# Redesigning a minibinder against DltR

Our target was the transcriptional regulatory protein DltR from Lactococcus lactis.

Target sequence: MKKILIADDDRAILTLLSYNFRQNDYEVTIVSDGKKAYDKARKNPFDLLLLDLMMPEYSGIEVTQKLRKEGNFTPILILTARDDDEMKLTGLSAGSDEYLDKTTPMKEIIVRADALIRRNQMYNQAPSETVSN

Starting minibinder sequence: MDKEARKLYKIFLEVVQELLDTDDPEEHKKLLKKLKKAKENFMNYVIKKYGKESTEAKRLGENLDEYYTVIKAVVKEIEEAQQ

Predicted starting complex, target first:
């Protein structure tokens, strides 16, 4: 069963996202701030981290930066209500694998989540190759 | 989304929050009507702003339709857990 951590300080969003991922055979863990997201992600194996950009304590970008500095390359999908190209580039430069608007249809979010997990599994099982951005 | 669209979208999510904060079936009926109205208000603005056939209006509509469907299912589960 695929394991996802969902981090968002909006309870409605957490409920809506968790329900949909559970319906798609994910084991869902939810947290309501960036510090909890970081702590859980460090201590537990997840197949994907789904992070809101703007959270109490640590932002989604800050969580990403901290994990990457520690050598943790769990796939990360950032969701945000902001439609700002600079923030999108900043999130991707910090090491997130994808950056989506929070109003993206749920079916598309799940398809992209599955694709990130599948790509990461292929990388971990295949001979090492040069990764280009 | 512009500032007005974000405001209307947030109102929709606030009604979702109200629904999750109660387990009273009579409040659920009232709030589901309020949620449907909030969805209509958002969609009316988005269609006027971007056009009914625009990619923006269609994607936002799909998002809210998915959320509306999910919250109805969640409310039903809450009510069934009380039985």
């Amino acid at each position: 069963m695929k394991k996802i951590l969902i981090a968002d300080d909006d309870r409605a969003i957490l409920t809506l996202l968790s329900y949909n991922f559970r319906q798609n055979d994910y084991e869902v863990t939810i947290v309501s701030d960036g510090k909890k997201a970081y702590d859980k992600a460090r201590k537990n194996p997840f197949d994907l981290l789904l992070l809101d950009l703007m959270m109490p304590e640590y932002s989604g970008i800050e969580v990403t930066q901290k994990l990457r500095k520690e050598g943790n390359f769990t796939p990360i999908l950032i969701l945000t209500a902001r439609d700002d190209d600079e923030m999108k580039l900043t999130g991707l430069s910090a090491g997130s694998d994808e950056y989506l608007d929070k109003t993206t249809p749920m079916k598309e979010i799940i398809v992209r989540a599955d694709a990130l997990i599948r790509r990461n599994q292929m990388y971990n099982q295949a001979p090492s190759e040069t990764v280009s951005n | 989304m512009d500032k007005e669209a974000r405001k209307l979208y947030k109102i929709f999510l606030e009604v979702v929050q109200e629904l999750l904060d109660t387990d009273d079936p009579e409040e659920h009926k009232k709030l589901l009507k309020k949620l449907k109205k909030a969805k209509e208000n958002f969609m009316n603005y988005v269609i006027k702003k971007y056009g009914k056939e625009s990619t923006e209006a269609k994607r936002l509509g799909e998002n809210l339709d998915e959320y509306y469907t999910v919250i109805k299912a969640v409310v039903k589960e809450i009510e069934e857990a009380q039985q």

Every structure and outcome here was predicted by computer, and none was measured.

## 1. L20F and E77S

Carrying L20F and E77S, the binder was predicted to bind far worse than the starting sequence. Binder Leu20, on helix 1, had rested against target Thr15, while Glu77, on helix 3, only grazed target Tyr19. The variant could not be placed reliably on DltR, so we had no new contacts to inspect. Perhaps phenylalanine was too bulky beside Thr15, but the two substitutions were not separated. Neither was kept.

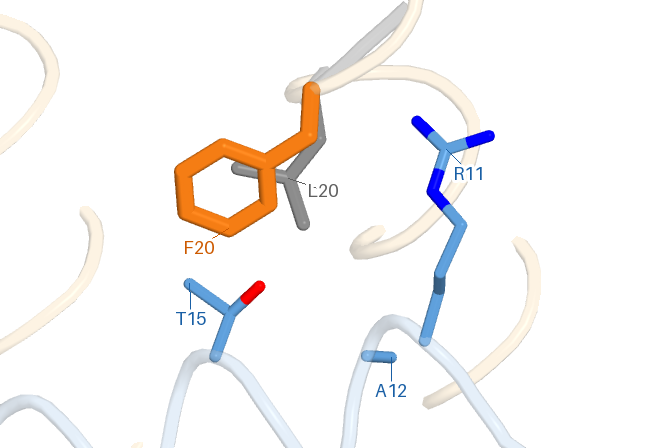
L20F, overlaid on the earlier pose, with the old side chain in gray, the new one in orange and target Arg11, Ala12 and Thr15 in blue. In every panel, a dashed line is a polar contact in that particular model; the text goes by what most predictions agree on, which may be fewer bonds.

## 2. E62D and A73K

With E62D and A73K, the binder was expected to attach less firmly. Its new Lys73 lay against target Tyr19, which alanine had hardly reached, but the shorter Asp62 let go of target Pro105.

The neighbors shifted too. Binder Glu66 lost its contact with Pro105 and its hydrogen bond to the backbone of target Met106, and binder Asn63 took over both while leaving target Thr103. That reshuffling may have cost more than the lysine added. The starting design remained the parent sequence.

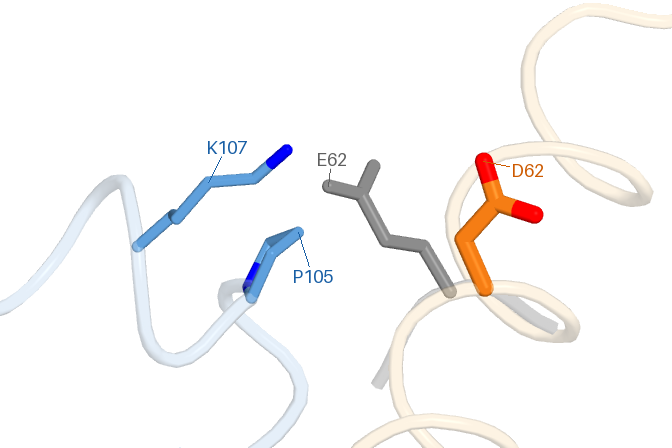
E62D beside target Pro105 and Lys107.

## 3. F42L and E56Y

With F42L and E56Y, the binder's modelled hold on the target tightened. Here the contacts gave us no explanation: neither position 42, on helix 2, nor position 56, on helix 3, touched DltR consistently before or after. An effect on the binder's own fold was one possibility. This design became the parent sequence.

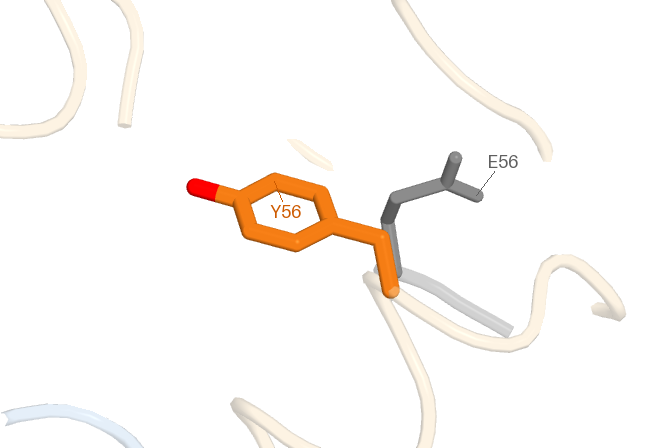
E56Y, with no target residue near enough to be drawn.

## 4. V16T, V70Y and A73F

The predicted affinity of the V16T, V70Y and A73F variant decreased sharply. Binder Thr16 still met target Ala12, as valine had. But where Val70 had touched both Leu16 and Tyr19 of the target, Tyr70 reached only Tyr19, which was also the partner of binder position 73 before and after.

Two new rings may have crowded that one tyrosine. Fresh contacts elsewhere, from binder Gln17 to the Ala12 backbone and from binder Ile71 to Leu16, did not compensate, and the parent sequence stayed.

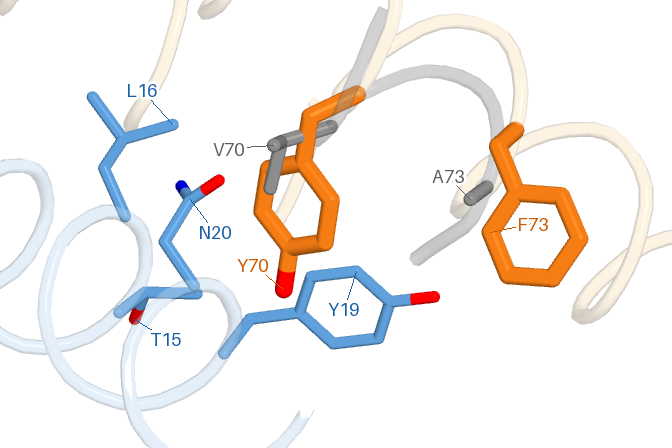
V70Y and A73F with target Thr15, Leu16, Tyr19 and Asn20.

## 5. Q17E and I71M

For Q17E with I71M, the computed result was a gain in binding over the parent sequence. Binder Ile71 had only brushed target Leu16, and the longer, flexible methionine settled against it. Meanwhile, binder position 17 moved from target Arg11 to Ala12, bringing its new negative charge near target Asp10.

Like charges usually repel, so the added hydrophobic contact was a tempting explanation, although neither substitution was tested alone. Both were carried forward.

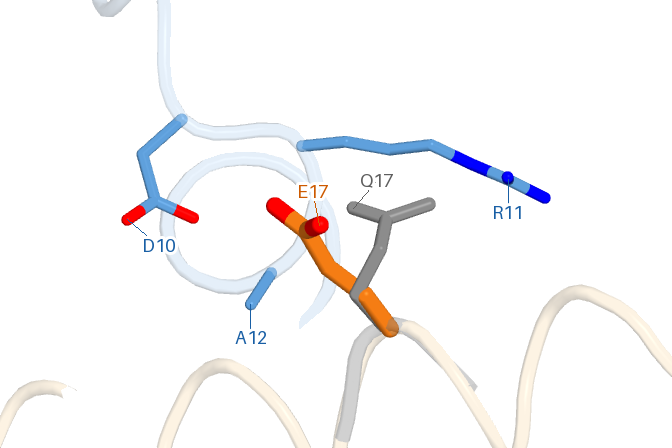
Q17E near target Asp10, Arg11 and Ala12.

## 6. L20R and V74K

The L20R and V74K variant was predicted to lose much of its affinity. In the parent sequence, Leu20 lay against target Arg11 and Thr15, with its backbone hydrogen-bonded to Arg11, and Val74 met target Tyr19. No dependable pose emerged for the variant. Long, positive side chains were plausibly poor replacements for these nonpolar ones, especially next to a target arginine. Both substitutions were dropped.

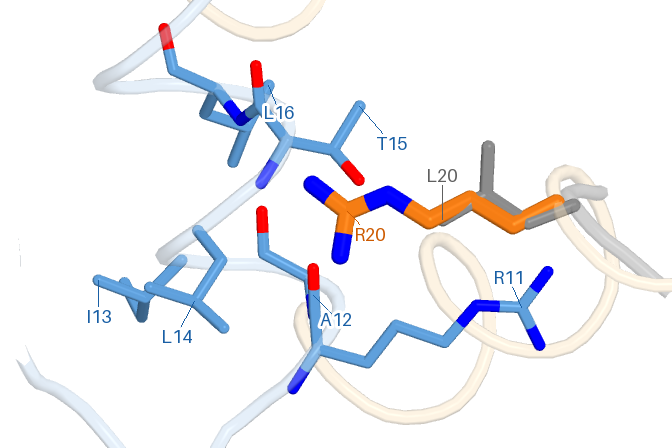
L20R, overlaid on the earlier pose, along target residues Arg11 to Leu16.

## 7. Y9Q and E62H

Carrying Y9Q and E62H, the binder was modelled as binding much worse than the parent sequence. Its His62 preserved the contact with target Pro105, though without glutamate's negative charge. Binder Gln9, however, lost the contact that the tyrosine had made with target Thr103, and binder Glu17 slipped off target Ala12. The missing ring was a reasonable suspect, but histidine could have contributed. The parent sequence was retained.

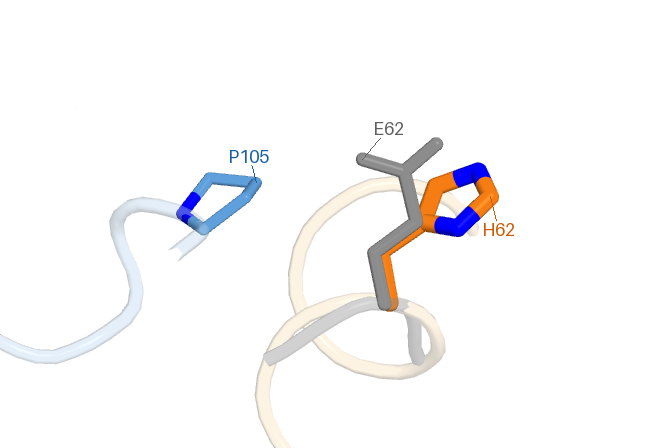
E62H next to target Pro105.

## 8. R59N, N63W and Y67V

Carrying R59N, N63W and Y67V, the binder was expected to attach far less firmly. These positions had anchored much of helix 3. Arg59 touched target Pro105 and formed a salt bridge with target Glu108. Asn63 met target Thr103 and hydrogen-bonded to the backbone of the flanking Lys102 and Thr104, while Tyr67 leaned on target Leu16.

Without a trustworthy pose, we could only infer that losing a charge and reshaping this face spoiled the fit. None of the three was kept.

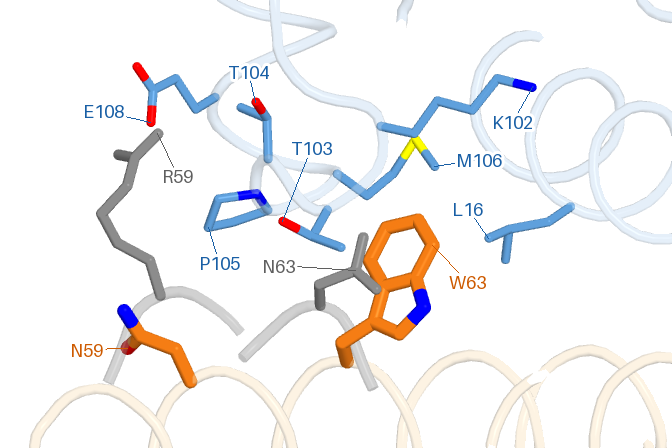
N63W and R59N with target Leu16, Lys102 to Met106, and Glu108.

## 9. M1D and V70P

With M1D and V70P, the predicted hold loosened greatly. Binder Met1 had reached target Thr103, and binder Val70 had sat against target Leu16 and Tyr19. The variant's placement was uncertain, but general chemistry offered a hypothesis. Proline lacks the amide hydrogen that a helix needs for its backbone bonds, so it may have distorted helix 3. The new charge at position 1 could also have mattered. The design was set aside.

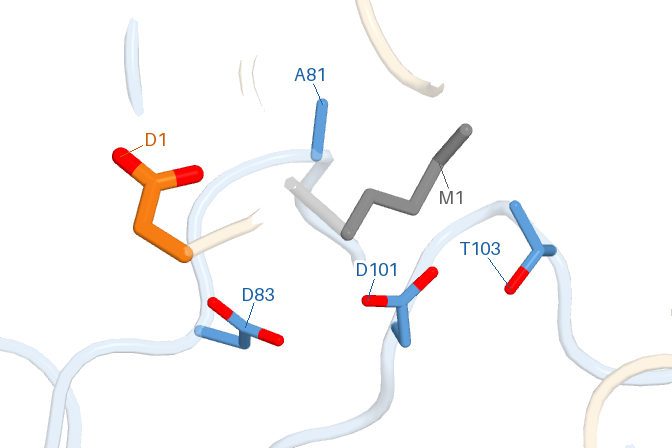
M1D, overlaid on the earlier pose, near target Ala81, Asp83, Asp101 and Thr103.

## 10. L13M and E17F

The computed affinity of the L13M and E17F variant fell steeply. Binder Leu13 had contacted target Ala12 and Ile13, and binder Glu17 had touched Ala12 close to target Asp10. You might have expected relief from removing that like charge, yet no convincing complex was found. A large ring may have suited this polar spot poorly, though methionine's share was unknown. The parent sequence stood.

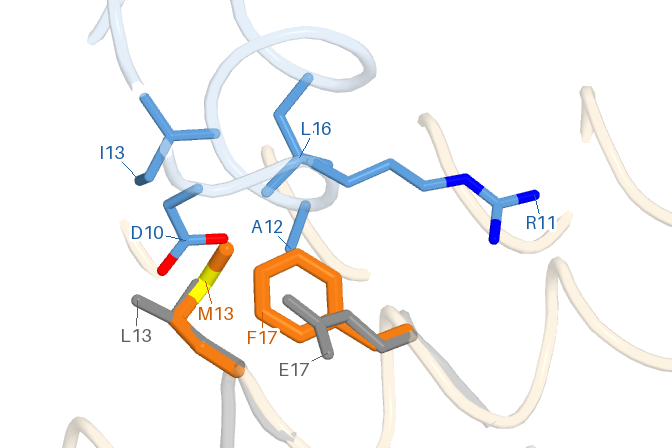
E17F and L13M, overlaid on the earlier pose, with target Asp10 to Ile13 and Leu16.

## 11. L13E, A57T and E66D

For L13E, A57T and E66D, the prediction was a gain in binding over the parent sequence. Binder position 13 gave up target Ala12 and Ile13 and put a negative charge near target Asp10, which looked unpromising. One helical turn away, however, Glu17 now lay along target Arg11, formed a salt bridge with it, and traded its packing against Ala12 for a hydrogen bond to that residue's backbone.

Binder Asp66 kept glutamate's contact and hydrogen bond with target Met106, but released Pro105 and Lys107. Position 57 remained off the interface. Binder Met1 also drew back from target Thr103, and Asn63 lost its bond to target Thr104. The better seating of Glu17 may have outweighed these losses. All three substitutions entered the parent sequence.

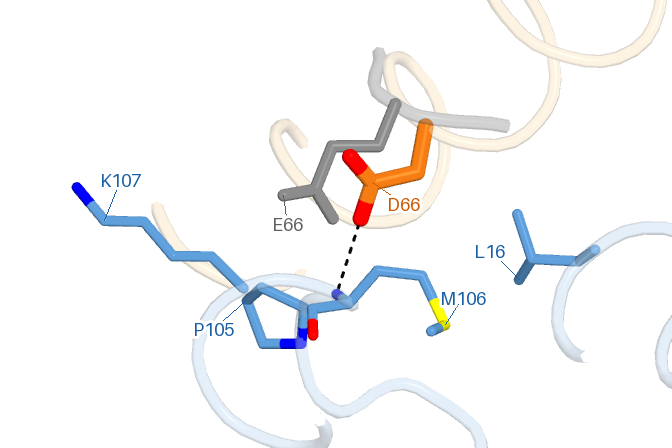
E66D with target Leu16, Pro105, Met106 and Lys107.

## 12. E13Q and E17D

The E13Q and E17D variant was predicted to keep roughly the affinity of the parent sequence. Binder Gln13 removed one like charge near target Asp10 and only skimmed that residue and Ala12. Binder Asp17, still near Asp10, lost the bond to Ala12, but retained the salt bridge to target Arg11 and hydrogen-bonded to it through its own backbone. Either acid, it seemed, could serve here. With no clear gain, the parent sequence stayed.

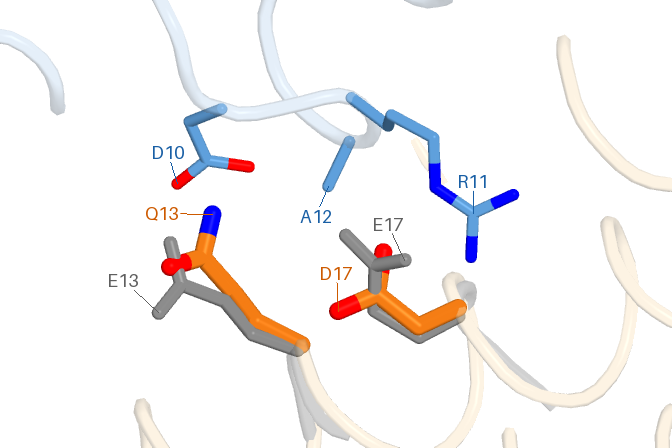
E17D and E13Q beside target Asp10, Arg11 and Ala12.

## 13. E17W and N63L

Carrying E17W and N63L, the binder was predicted to bind far worse than the parent sequence. Its Trp17 hydrogen-bonded to target Asp10 and touched Ala12, but the salt bridge to Arg11 and the bond to the Ala12 backbone were gone. Binder Leu63 still met target Thr103, yet binder Tyr9 and Leu60 both lost that threonine, and Val70 lost target Thr15. The disturbance thus appeared to spread across the interface, and neither substitution was kept.

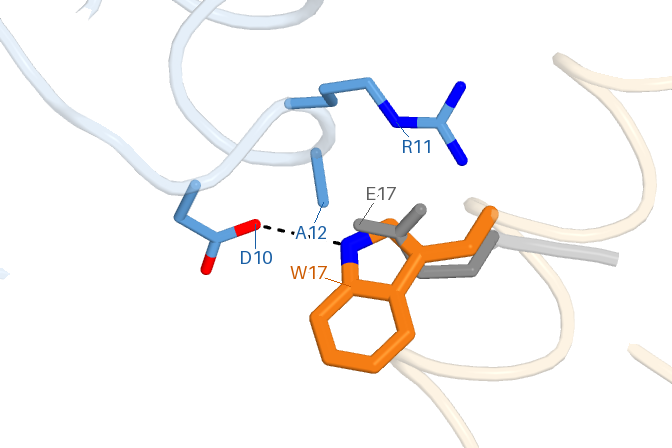
E17W with target Asp10, Arg11 and Ala12.

## 14. M1F, E13N and L20F

With M1F, E13N and L20F, the binder was expected to attach much less firmly. In the parent sequence, Met1 scarcely reached target Thr103, Glu13 sat near target Asp10, and Leu20 rested on target Arg11. The variant had no reliable pose. As in design 1, phenylalanine at position 20 may have been hard to accommodate, but again it had company. The parent sequence was unchanged.

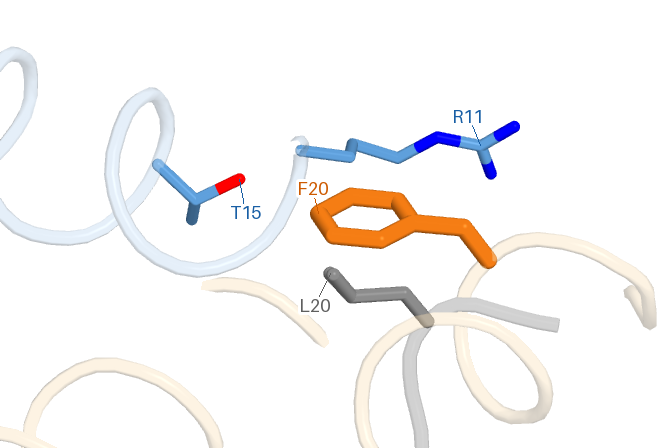
L20F near target Arg11 and Thr15.

## 15. E13L and E62R

With E13L and E62R, the modelled hold loosened markedly. The binder's restored Leu13 regained target Ala12 and Ile13, while its Glu17 lost both the Arg11 salt bridge and the bond to the Ala12 backbone. This mirrored design 11 and suggested that leucine at 13 kept Glu17 from its better seat.

Binder Arg62 still touched target Pro105, though its reversed charge may have carried a cost. New contacts from binder Met1 to target Asp83 and Thr103, and from Asn63 to target Lys102, did not rescue the design, which was dropped.

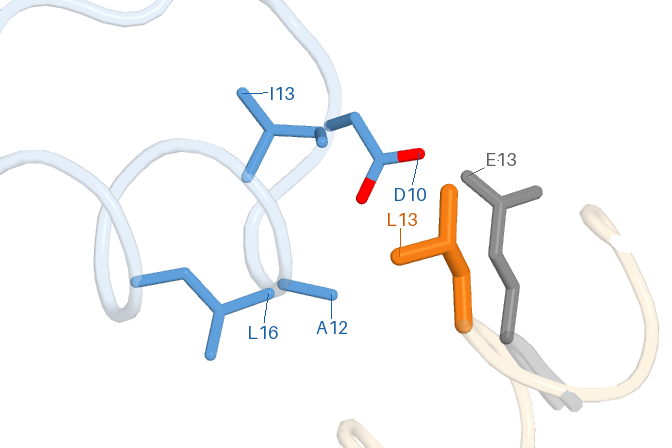
E13L with target Asp10, Ala12, Ile13 and Leu16.

## 16. R59N and L60E

The predicted affinity of the R59N and L60E variant decreased greatly. Binder Arg59 had touched target Pro105 and paired with target Glu108, and binder Leu60 had rested on target Thr103. The variant could not be positioned with confidence. Removing a positive charge and adding a negative one plausibly made this patch a poor partner for Glu108. Neither substitution was kept.

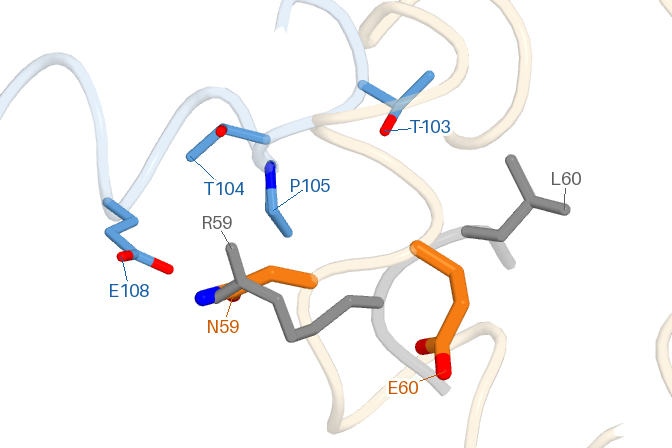
R59N and L60E, overlaid on the earlier pose, with target Thr103, Thr104, Pro105 and Glu108.

## What the predictions favored

The best design overall was design 11, predicted to bind far better than the start. It combined L13E, Q17E, F42L, E56Y, A57T, E66D and I71M.

Final sequence: MDKEARKLYKIFEEVVEELLDTDDPEEHKKLLKKLKKAKENLMNYVIKKYGKESTYTKRLGENLDDYYTVMKAVVKEIEEAQQ

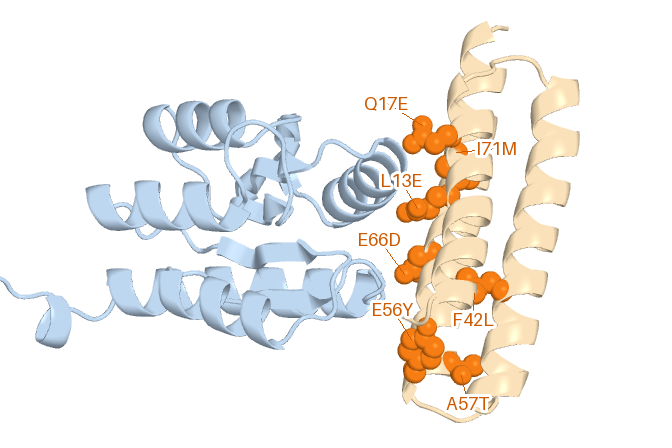
The whole final complex, with the target in pale blue, the binder in pale orange and side chains that differ from the start as orange spheres.

So what did DltR ask of a binder? Because substitutions always came in groups, our answers were inferences. On binder helix 1, the predictions favored an acid at 17, joining Asp21 in salt bridges to target Arg11. That arrangement appeared with glutamate or glutamine at 13, was absent with leucine, and tolerated the nearby target Asp10. Binder Val16 and Leu20 supplied modest nonpolar contacts alongside.

Facing the target's Thr103 to Glu108 stretch, the favored binder kept Tyr9, Leu60 and Asn63 around Thr103, a positive Arg59 for Glu108, glutamate at 62 against Pro105, and an acid at 66 bonded to the Met106 backbone. Farther along helix 3, aromatic Tyr67 and the small Val70 and Ala73 covered the target helix from Ala12 to Tyr19.

The predictions went against designs with aromatic rings at binder position 17, bulky or positive residues at 20, paired rings at 70 and 73, proline within helix 3, or the loss of Tyr9 or Arg59. They favored keeping the salt bridges to both Arg11 and Glu108, with closely fitting side chains between them.